The target is a UspA domain protein from Ignicoccus.

Target sequence: MKKALVAVDGSEYSKYAVEYVSDLLNKDSWEVVVLHVIPSMEEFGIESVAPPSLVAQLLEELKENAKKIVEESAKVFQDKGFKVSTLIKEGHVGKTIVETAKELDADLIALGTRGLSGIKAIILGSVARYVANHAHCPVLVVRKKGA

Starting minibinder: MRFKPTAEVKDGKLVVTLKRGDVEIGFLSVNYKDWNSFRKFLRHLKDILKDNGFSDDEVKEILEEVERIVKSQ

A model of the two together, with the target as the first chain:
Amino acid sequence: MKKALVAVDGSEYSKYAVEYVSDLLNKDSWEVVVLHVIPSMEEFGIESVAPPSLVAQLLEELKENAKKIVEESAKVFQDKGFKVSTLIKEGHVGKTIVETAKELDADLIALGTRGLSGIKAIILGSVARYVANHAHCPVLVVRKKGA
Amino acid sequence: MRFKPTAEVKDGKLVVTLKRGDVEIGFLSVNYKDWNSFRKFLRHLKDILKDNGFSDDEVKEILEEVERIVKSQ
Repeated sequence: MKKALVAVDGSEYSKYAVEYVSDLLNKDSWEVVVLHVIPSMEEFGIESVAPPSLVAQLLEELKENAKKIVEESAKVFQDKGFKVSTLIKEGHVGKTIVETAKELDADLIALGTRGLSGIKAIILGSVARYVANHAHCPVLVVRKKGA
Repeated sequence: MRFKPTAEVKDGKLVVTLKRGDVEIGFLSVNYKDWNSFRKFLRHLKDILKDNGFSDDEVKEILEEVERIVKSQ
């Protein structure tokens, strides 16, 4: 059974990618792990400028939202008959995706992108660029052309 | 309509693009020069193509083109 790590952030791009990947992959050959990475507060510098109580409230909201994101995305794969699990992690988004894929011995990383000039220019999105440049396995990027 | 595959090496990455209508999928590898990584890339690409309606002959042609492009690097 091959393993696909599907990275999601709740954006329309990741939601579209989830639907498309669920159609593209064969449920009898692939199991799916849905991952959302909560960006670390250090990455955005928020801890240095916000009161501790506000930081704690923000973190709780991010965790609640992360749960909703992975459950909604996992439901798409579950409804199509995939073996699915969910993960929520915190950290640098691109690095955490690559490290998690390696820990799971994933055969594929899949993610959506908002890229401006097509798949050949997928480096335009910072997360997709990092993942494509560092992954140990193939990276599948899904883009719906903007109307 | 089926995906319309194209392949190239750009910016140090092997990119196989599958297009259908307004949807574009990139299947990418930075490790394509490593033999074991390239074999895994081809295996997974093959499986995806077969699962999405490509005949054995069509898959063979696509994989051979990908191999030709990589060898030309």

All structures and effects described here come from a structure prediction model, and real binding may differ.

The first variant has alanine in place of the binder's Asp47, and our model suggests that this hinders recognition of the target. Asp47, on the binder's helix, forms a salt bridge with the target's Lys2. Alanine has no charge to offer the lysine, and the complex is no longer placed with confidence, so the ion pair probably helps position the helix.

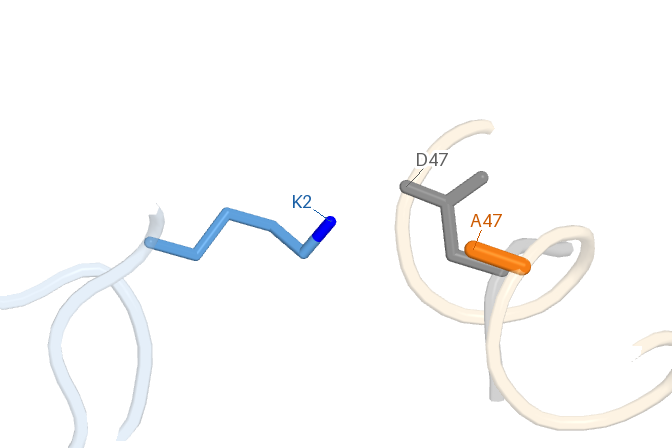
Alanine in place of Asp47 beside Lys2, with the old side chain in gray, the new one in orange and target residues in blue. Dashes in these pictures mark polar contacts in a single prediction; the text counts only contacts that most of the models share.

With tyrosine in place of the binder's Asp51, the variant shows improved predicted binding. The aspartate rests against the target's Asn26 alone, whereas tyrosine also covers Leu24 and Leu25. An aromatic ring presumably suits these leucines better than a short carboxylate does. The binder's Glu24 loses its contacts with the target's Gly118 and Ile119, but the variant still becomes the running best.

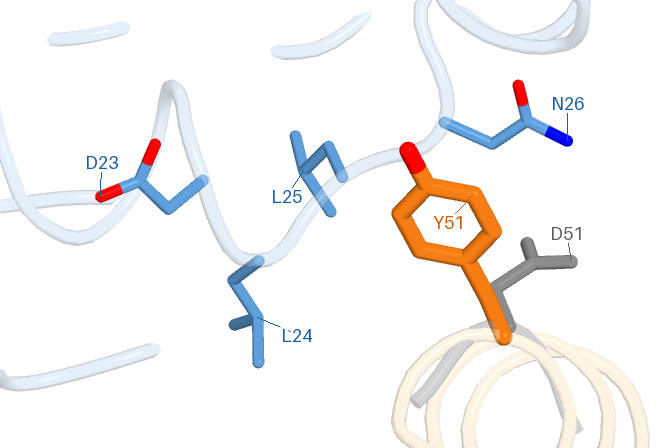
Tyrosine in place of Asp51, with the target's Asp23, Leu24, Leu25 and Asn26.

For histidine in place of the binder's Phe41, the computed verdict is a major setback. Phe41 lies against the target's Pro138, a favorable pairing of aromatic and proline rings. Histidine keeps a ring, but a smaller and more polar one, and the model finds no reliable arrangement for the complex. The site seems to need a hydrophobic face.

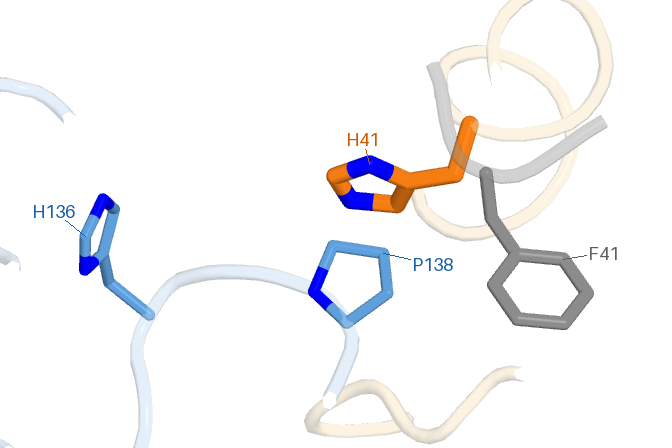
Histidine in place of Phe41, overlaid on the earlier pose, with the target's His136 and Pro138.

With leucine in place of Phe27, on the binder's third strand, the predicted strength of binding shrinks. In the running best the phenylalanine only grazes the target's Val139 and Leu140. Leucine actually packs against Leu140, and the binder's Lys13 gains contact with the target's Asn133, so the contacts do not explain the decline. Phe27 stays.

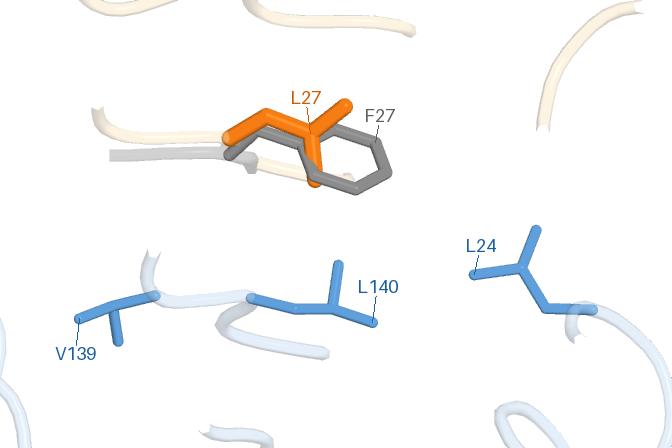
Leucine in place of Phe27, with the target's Leu24, Val139 and Leu140.

Swapped into the running best together, isoleucine in place of Thr6 and leucine in place of Asn31 severely impair modelled binding. Neither original binder residue holds a steady contact with the target, yet the variant has no dependable docking position. Contacts offer no explanation, and we cannot tell which of the two polar-to-hydrophobic replacements is responsible.

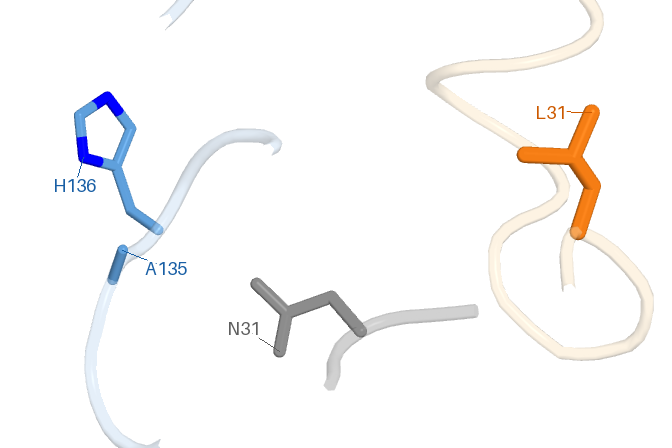
Leucine in place of Asn31, overlaid on the earlier pose, with the target's Ala135 and His136.

Our model suggests that serine in place of the binder's Phe41 greatly hinders recognition. Serine is too small to supply the surface that phenylalanine lays on the target's Pro138, and the binding mode becomes uncertain. Taken with the histidine variant, this argues for a large nonpolar side chain here.

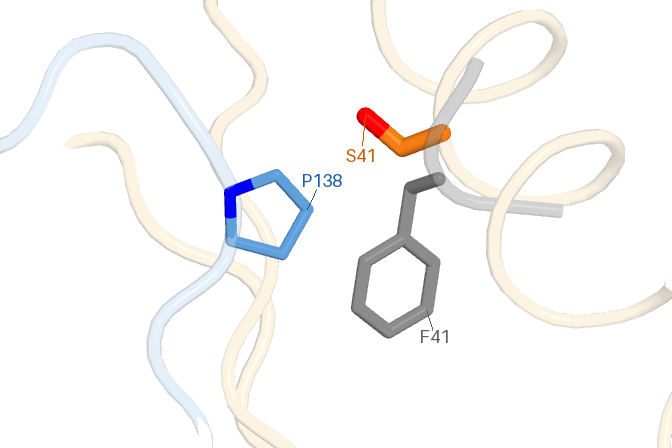
Serine in place of Phe41, overlaid on the earlier pose, with the target's Pro138.

The variant with tyrosine in place of the binder's Leu28 shows sharply reduced binding in the prediction. Leu28 makes only a glancing contact with the target's Val139, and with tyrosine the model cannot settle on a complex. A long, rigid ring with a hydroxyl may fit poorly where the binder's third strand meets the target's strand.

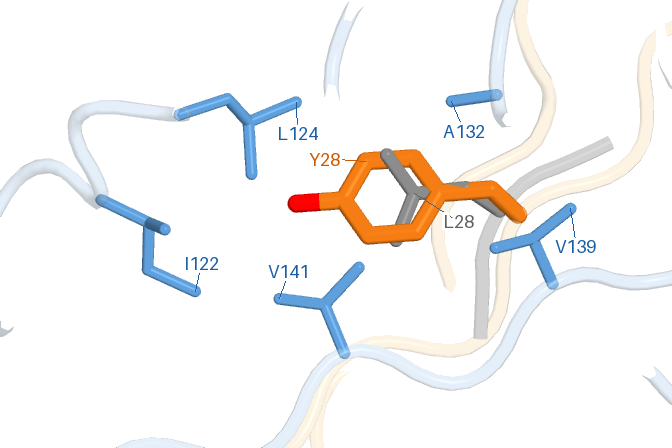
Tyrosine in place of Leu28, with the target's Ile122, Leu124, Ala132, Val139 and Val141.

For serine in place of Leu28 together with leucine in place of Val30, the predicted result is a severe setback. The binder's Leu28 again starts from its light touch on the target's Val139, while Val30 has no persistent partner. The variant cannot be positioned reliably. Losing hydrophobic bulk at 28 is a plausible cause, though the replacement at 30 could contribute.

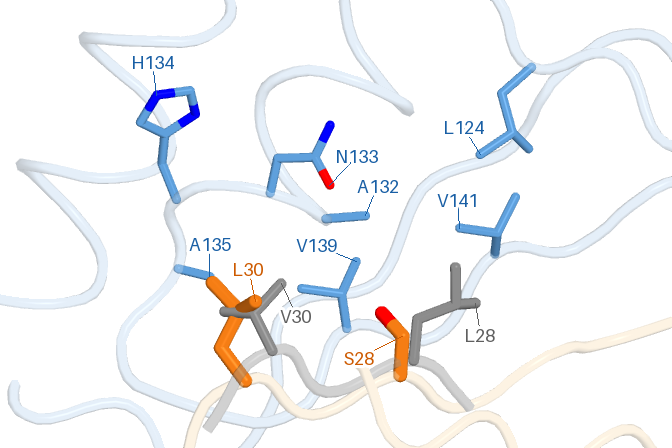
Serine in place of Leu28 and leucine in place of Val30, with target residues including Leu124, Ala132, Asn133, Val139 and Val141.

With arginine in place of the binder's Lys13, the computed strength of binding persists at about the same level. Lysine brushes the target's Ala132 and Asn133, while arginine hydrogen-bonds to the Ala132 backbone. The binder's Ser29 also picks up Ala132, and its Glu24 packs against the target's Arg143. These additions bring no clear benefit, and lysine is retained.

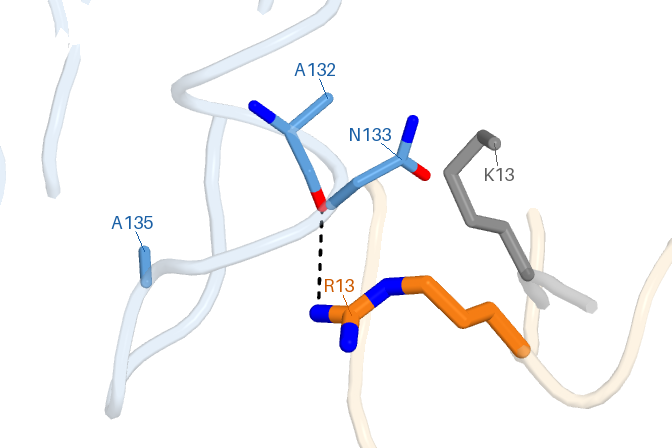
Arginine in place of Lys13, with the target's Ala132, Asn133 and Ala135.

Introduced into the running best as a pair, valine in place of Thr17 and valine in place of Tyr51 strongly impair predicted binding. The binder's Thr17 has no stable target contact, but Tyr51 spans the target's Leu24, Leu25 and Asn26. The model loses confidence in the complex. Valine is probably too short to cover that patch, although its effect is not separated from the change at 17.

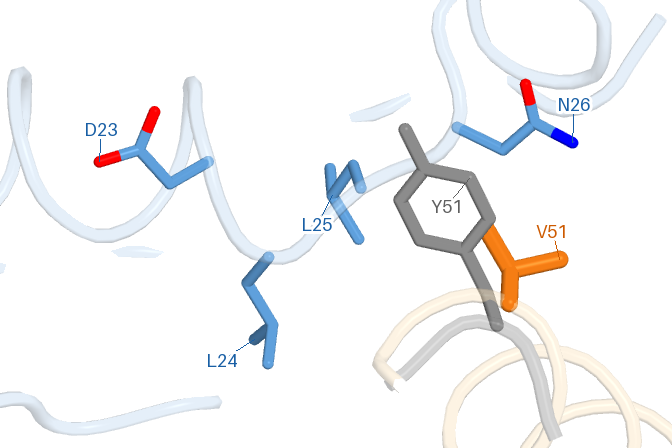
Valine in place of Tyr51, overlaid on the earlier pose, with the target's Asp23, Leu24, Leu25 and Asn26.

Our model suggests that proline in place of Gly26, combined with serine in place of Asp47, badly hinders recognition. The binder's Gly26 sits lightly against the target's Leu140 and Val141, and Asp47 pairs with the target's Lys2. No trustworthy complex emerges. Either replacement could be at fault: proline lacks the amide hydrogen used in strand pairing, and serine, like alanine earlier, gives up the salt bridge.

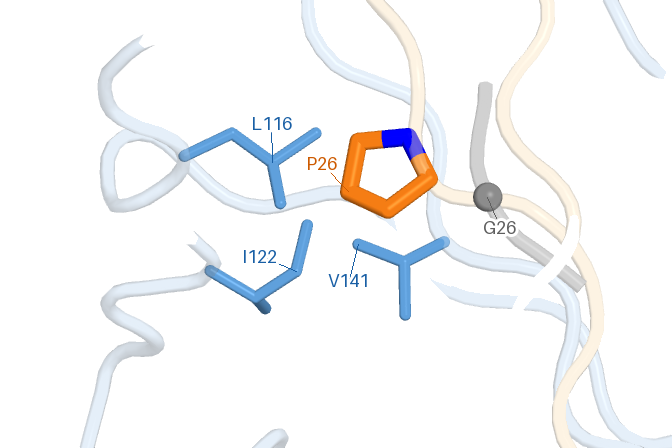
Proline in place of Gly26, overlaid on the earlier pose, with the target's Leu116, Ile122 and Val141.

The variant with glycine in place of Ile25 and isoleucine in place of Leu28 shows improved modelled binding. The binder's Ile25 only skims the target's Tyr20, Val141 and Val142, whereas the glycine backbone hydrogen-bonds to Tyr20. Ile28 goes beyond leucine's faint contact, packing against the target's Ala132 and Val141 and pairing backbone to backbone with Val139. The binder's Val23 and Phe27 also gain contact with the target's Lys144 and Leu108, respectively.

Less bulk at 25 and a strand-favoring, β-branched residue at 28 may let the strand seat more closely, though the credit cannot be divided. Both replacements enter the running best.

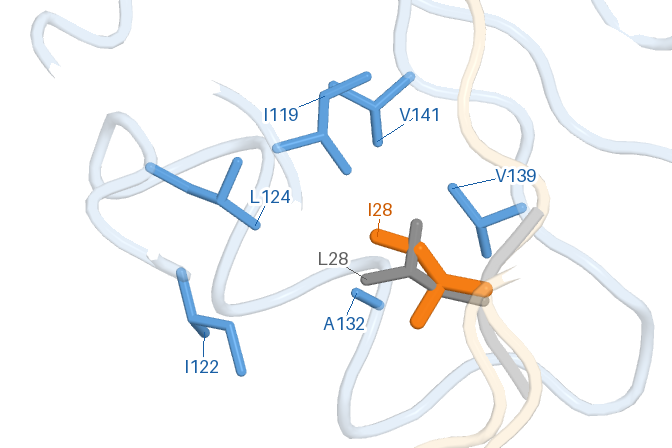
Isoleucine in place of Leu28, with the target's Ile119, Ile122, Leu124, Ala132, Val139 and Val141.

For leucine in place of the binder's Ser29, the computed outcome is an improvement. Serine has no lasting contact with the target, but leucine reaches Pro138, the residue that the binder's Phe41 also packs against. It likely adds nonpolar cover over the proline ring, and it is carried forward.

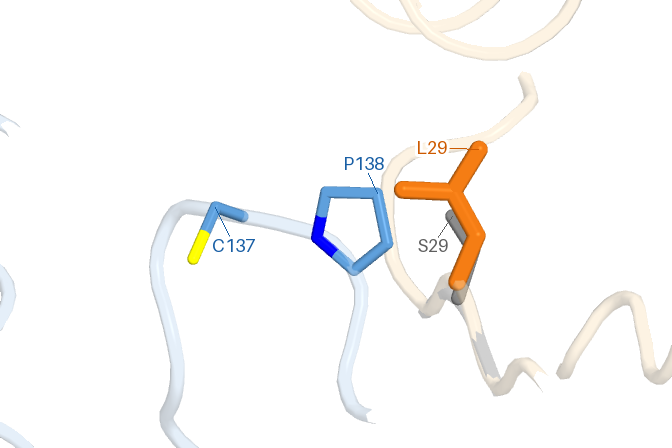
Leucine in place of Ser29, with the target's Cys137 and Pro138.

With arginine in place of the binder's Lys13, now on this updated background, the predicted strength of binding holds roughly steady. Both side chains hydrogen-bond to the target's Asn133, although the variant loses the contact between the binder's Val30 and that asparagine. Either long, basic residue appears adequate, and Lys13 stays.

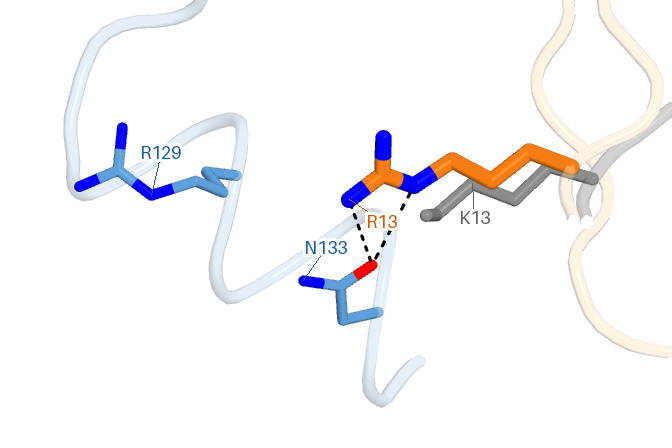
Arginine in place of Lys13, with the target's Arg129 and Asn133.

Swapped into the running best, valine in place of the binder's Asn52 does little to alter expected binding. Asparagine hydrogen-bonds to the backbone of the target's Leu24, and valine packs against the same residue, while the binder's Val30 loses touch with the target's Asn133. The polar and nonpolar contacts seem to trade about evenly, so the running best keeps Asn52.

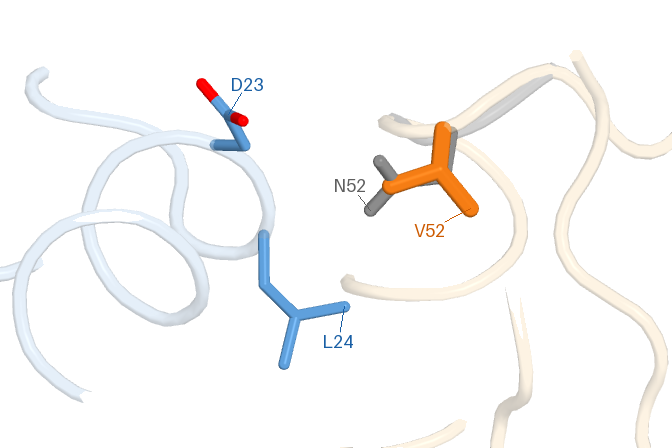
Valine in place of Asn52, with the target's Asp23 and Leu24.

Our model suggests that glycine in place of Ile48, with asparagine in place of Tyr51, greatly hinders recognition. Both original binder residues cover the target's Leu24 and Leu25. Glycine hardly reaches Leu24, while asparagine keeps contact with the target's Asn26 and hydrogen-bonds to the backbone of Asp23, Leu24 and Leu25. The binder's Arg20 and Asn52 gain contacts with Asp23, but its Lys40 loses a salt bridge to the target's Asp107, and its Val30 leaves Asn133.

The new hydrogen bonds apparently cannot make up for the lost hydrophobic packing, and glycine may also weaken the helix. The two replacements cannot be judged separately.

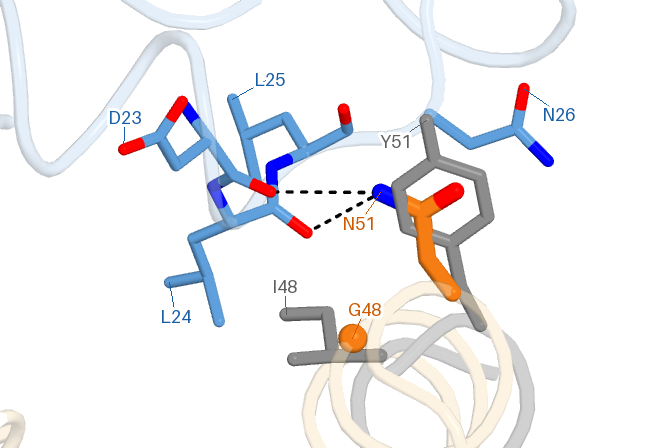
Asparagine in place of Tyr51 and glycine in place of Ile48, with the target's Asp23, Leu24, Leu25 and Asn26.

The best design overall carries Gly25, Ile28, Leu29 and Tyr51. It is predicted to bind far better than the starting minibinder, with a confidently modelled interface.

Final sequence: MRFKPTAEVKDGKLVVTLKRGDVEGGFILVNYKDWNSFRKFLRHLKDILKYNGFSDDEVKEILEEVERIVKSQ

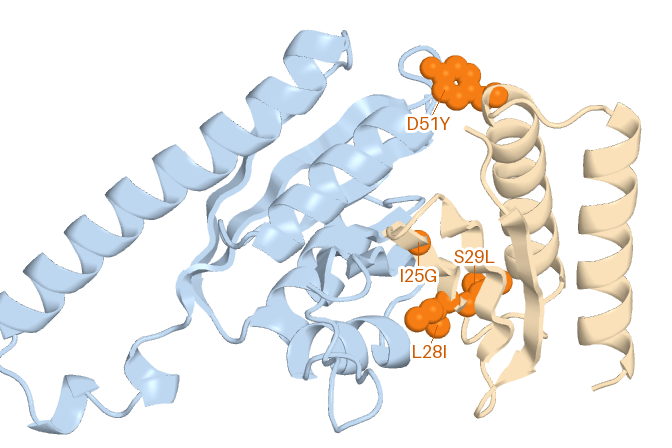
The final complex, with the target in pale blue, the binder in pale orange and the side chains that differ from the start as orange spheres.

The predictions favor a binder that lays a strand alongside the target's own, with Glu24, Gly26 and Ile28 pairing through their backbones with the target's Arg143, Val141 and Val139. On that strand they favor phenylalanine over leucine at 27, and glycine at 25 together with isoleucine at 28. The target's Pro138 is best served by large nonpolar side chains, the binder's Leu29 and Phe41. Its Leu24 and Leu25 likewise suit hydrophobic cover, supplied by the binder's Ile48 and Tyr51. An acid at binder position 47 is preferred opposite the target's Lys2, whereas position 13 accepts lysine or arginine and position 52 asparagine or valine.

The predictions argue against small or polar residues at 41, tyrosine at 28 and loss of the charge at 47. Less directly, because the evidence comes from paired replacements, they also disfavor serine at 28, proline at 26 and smaller side chains at 48 and 51.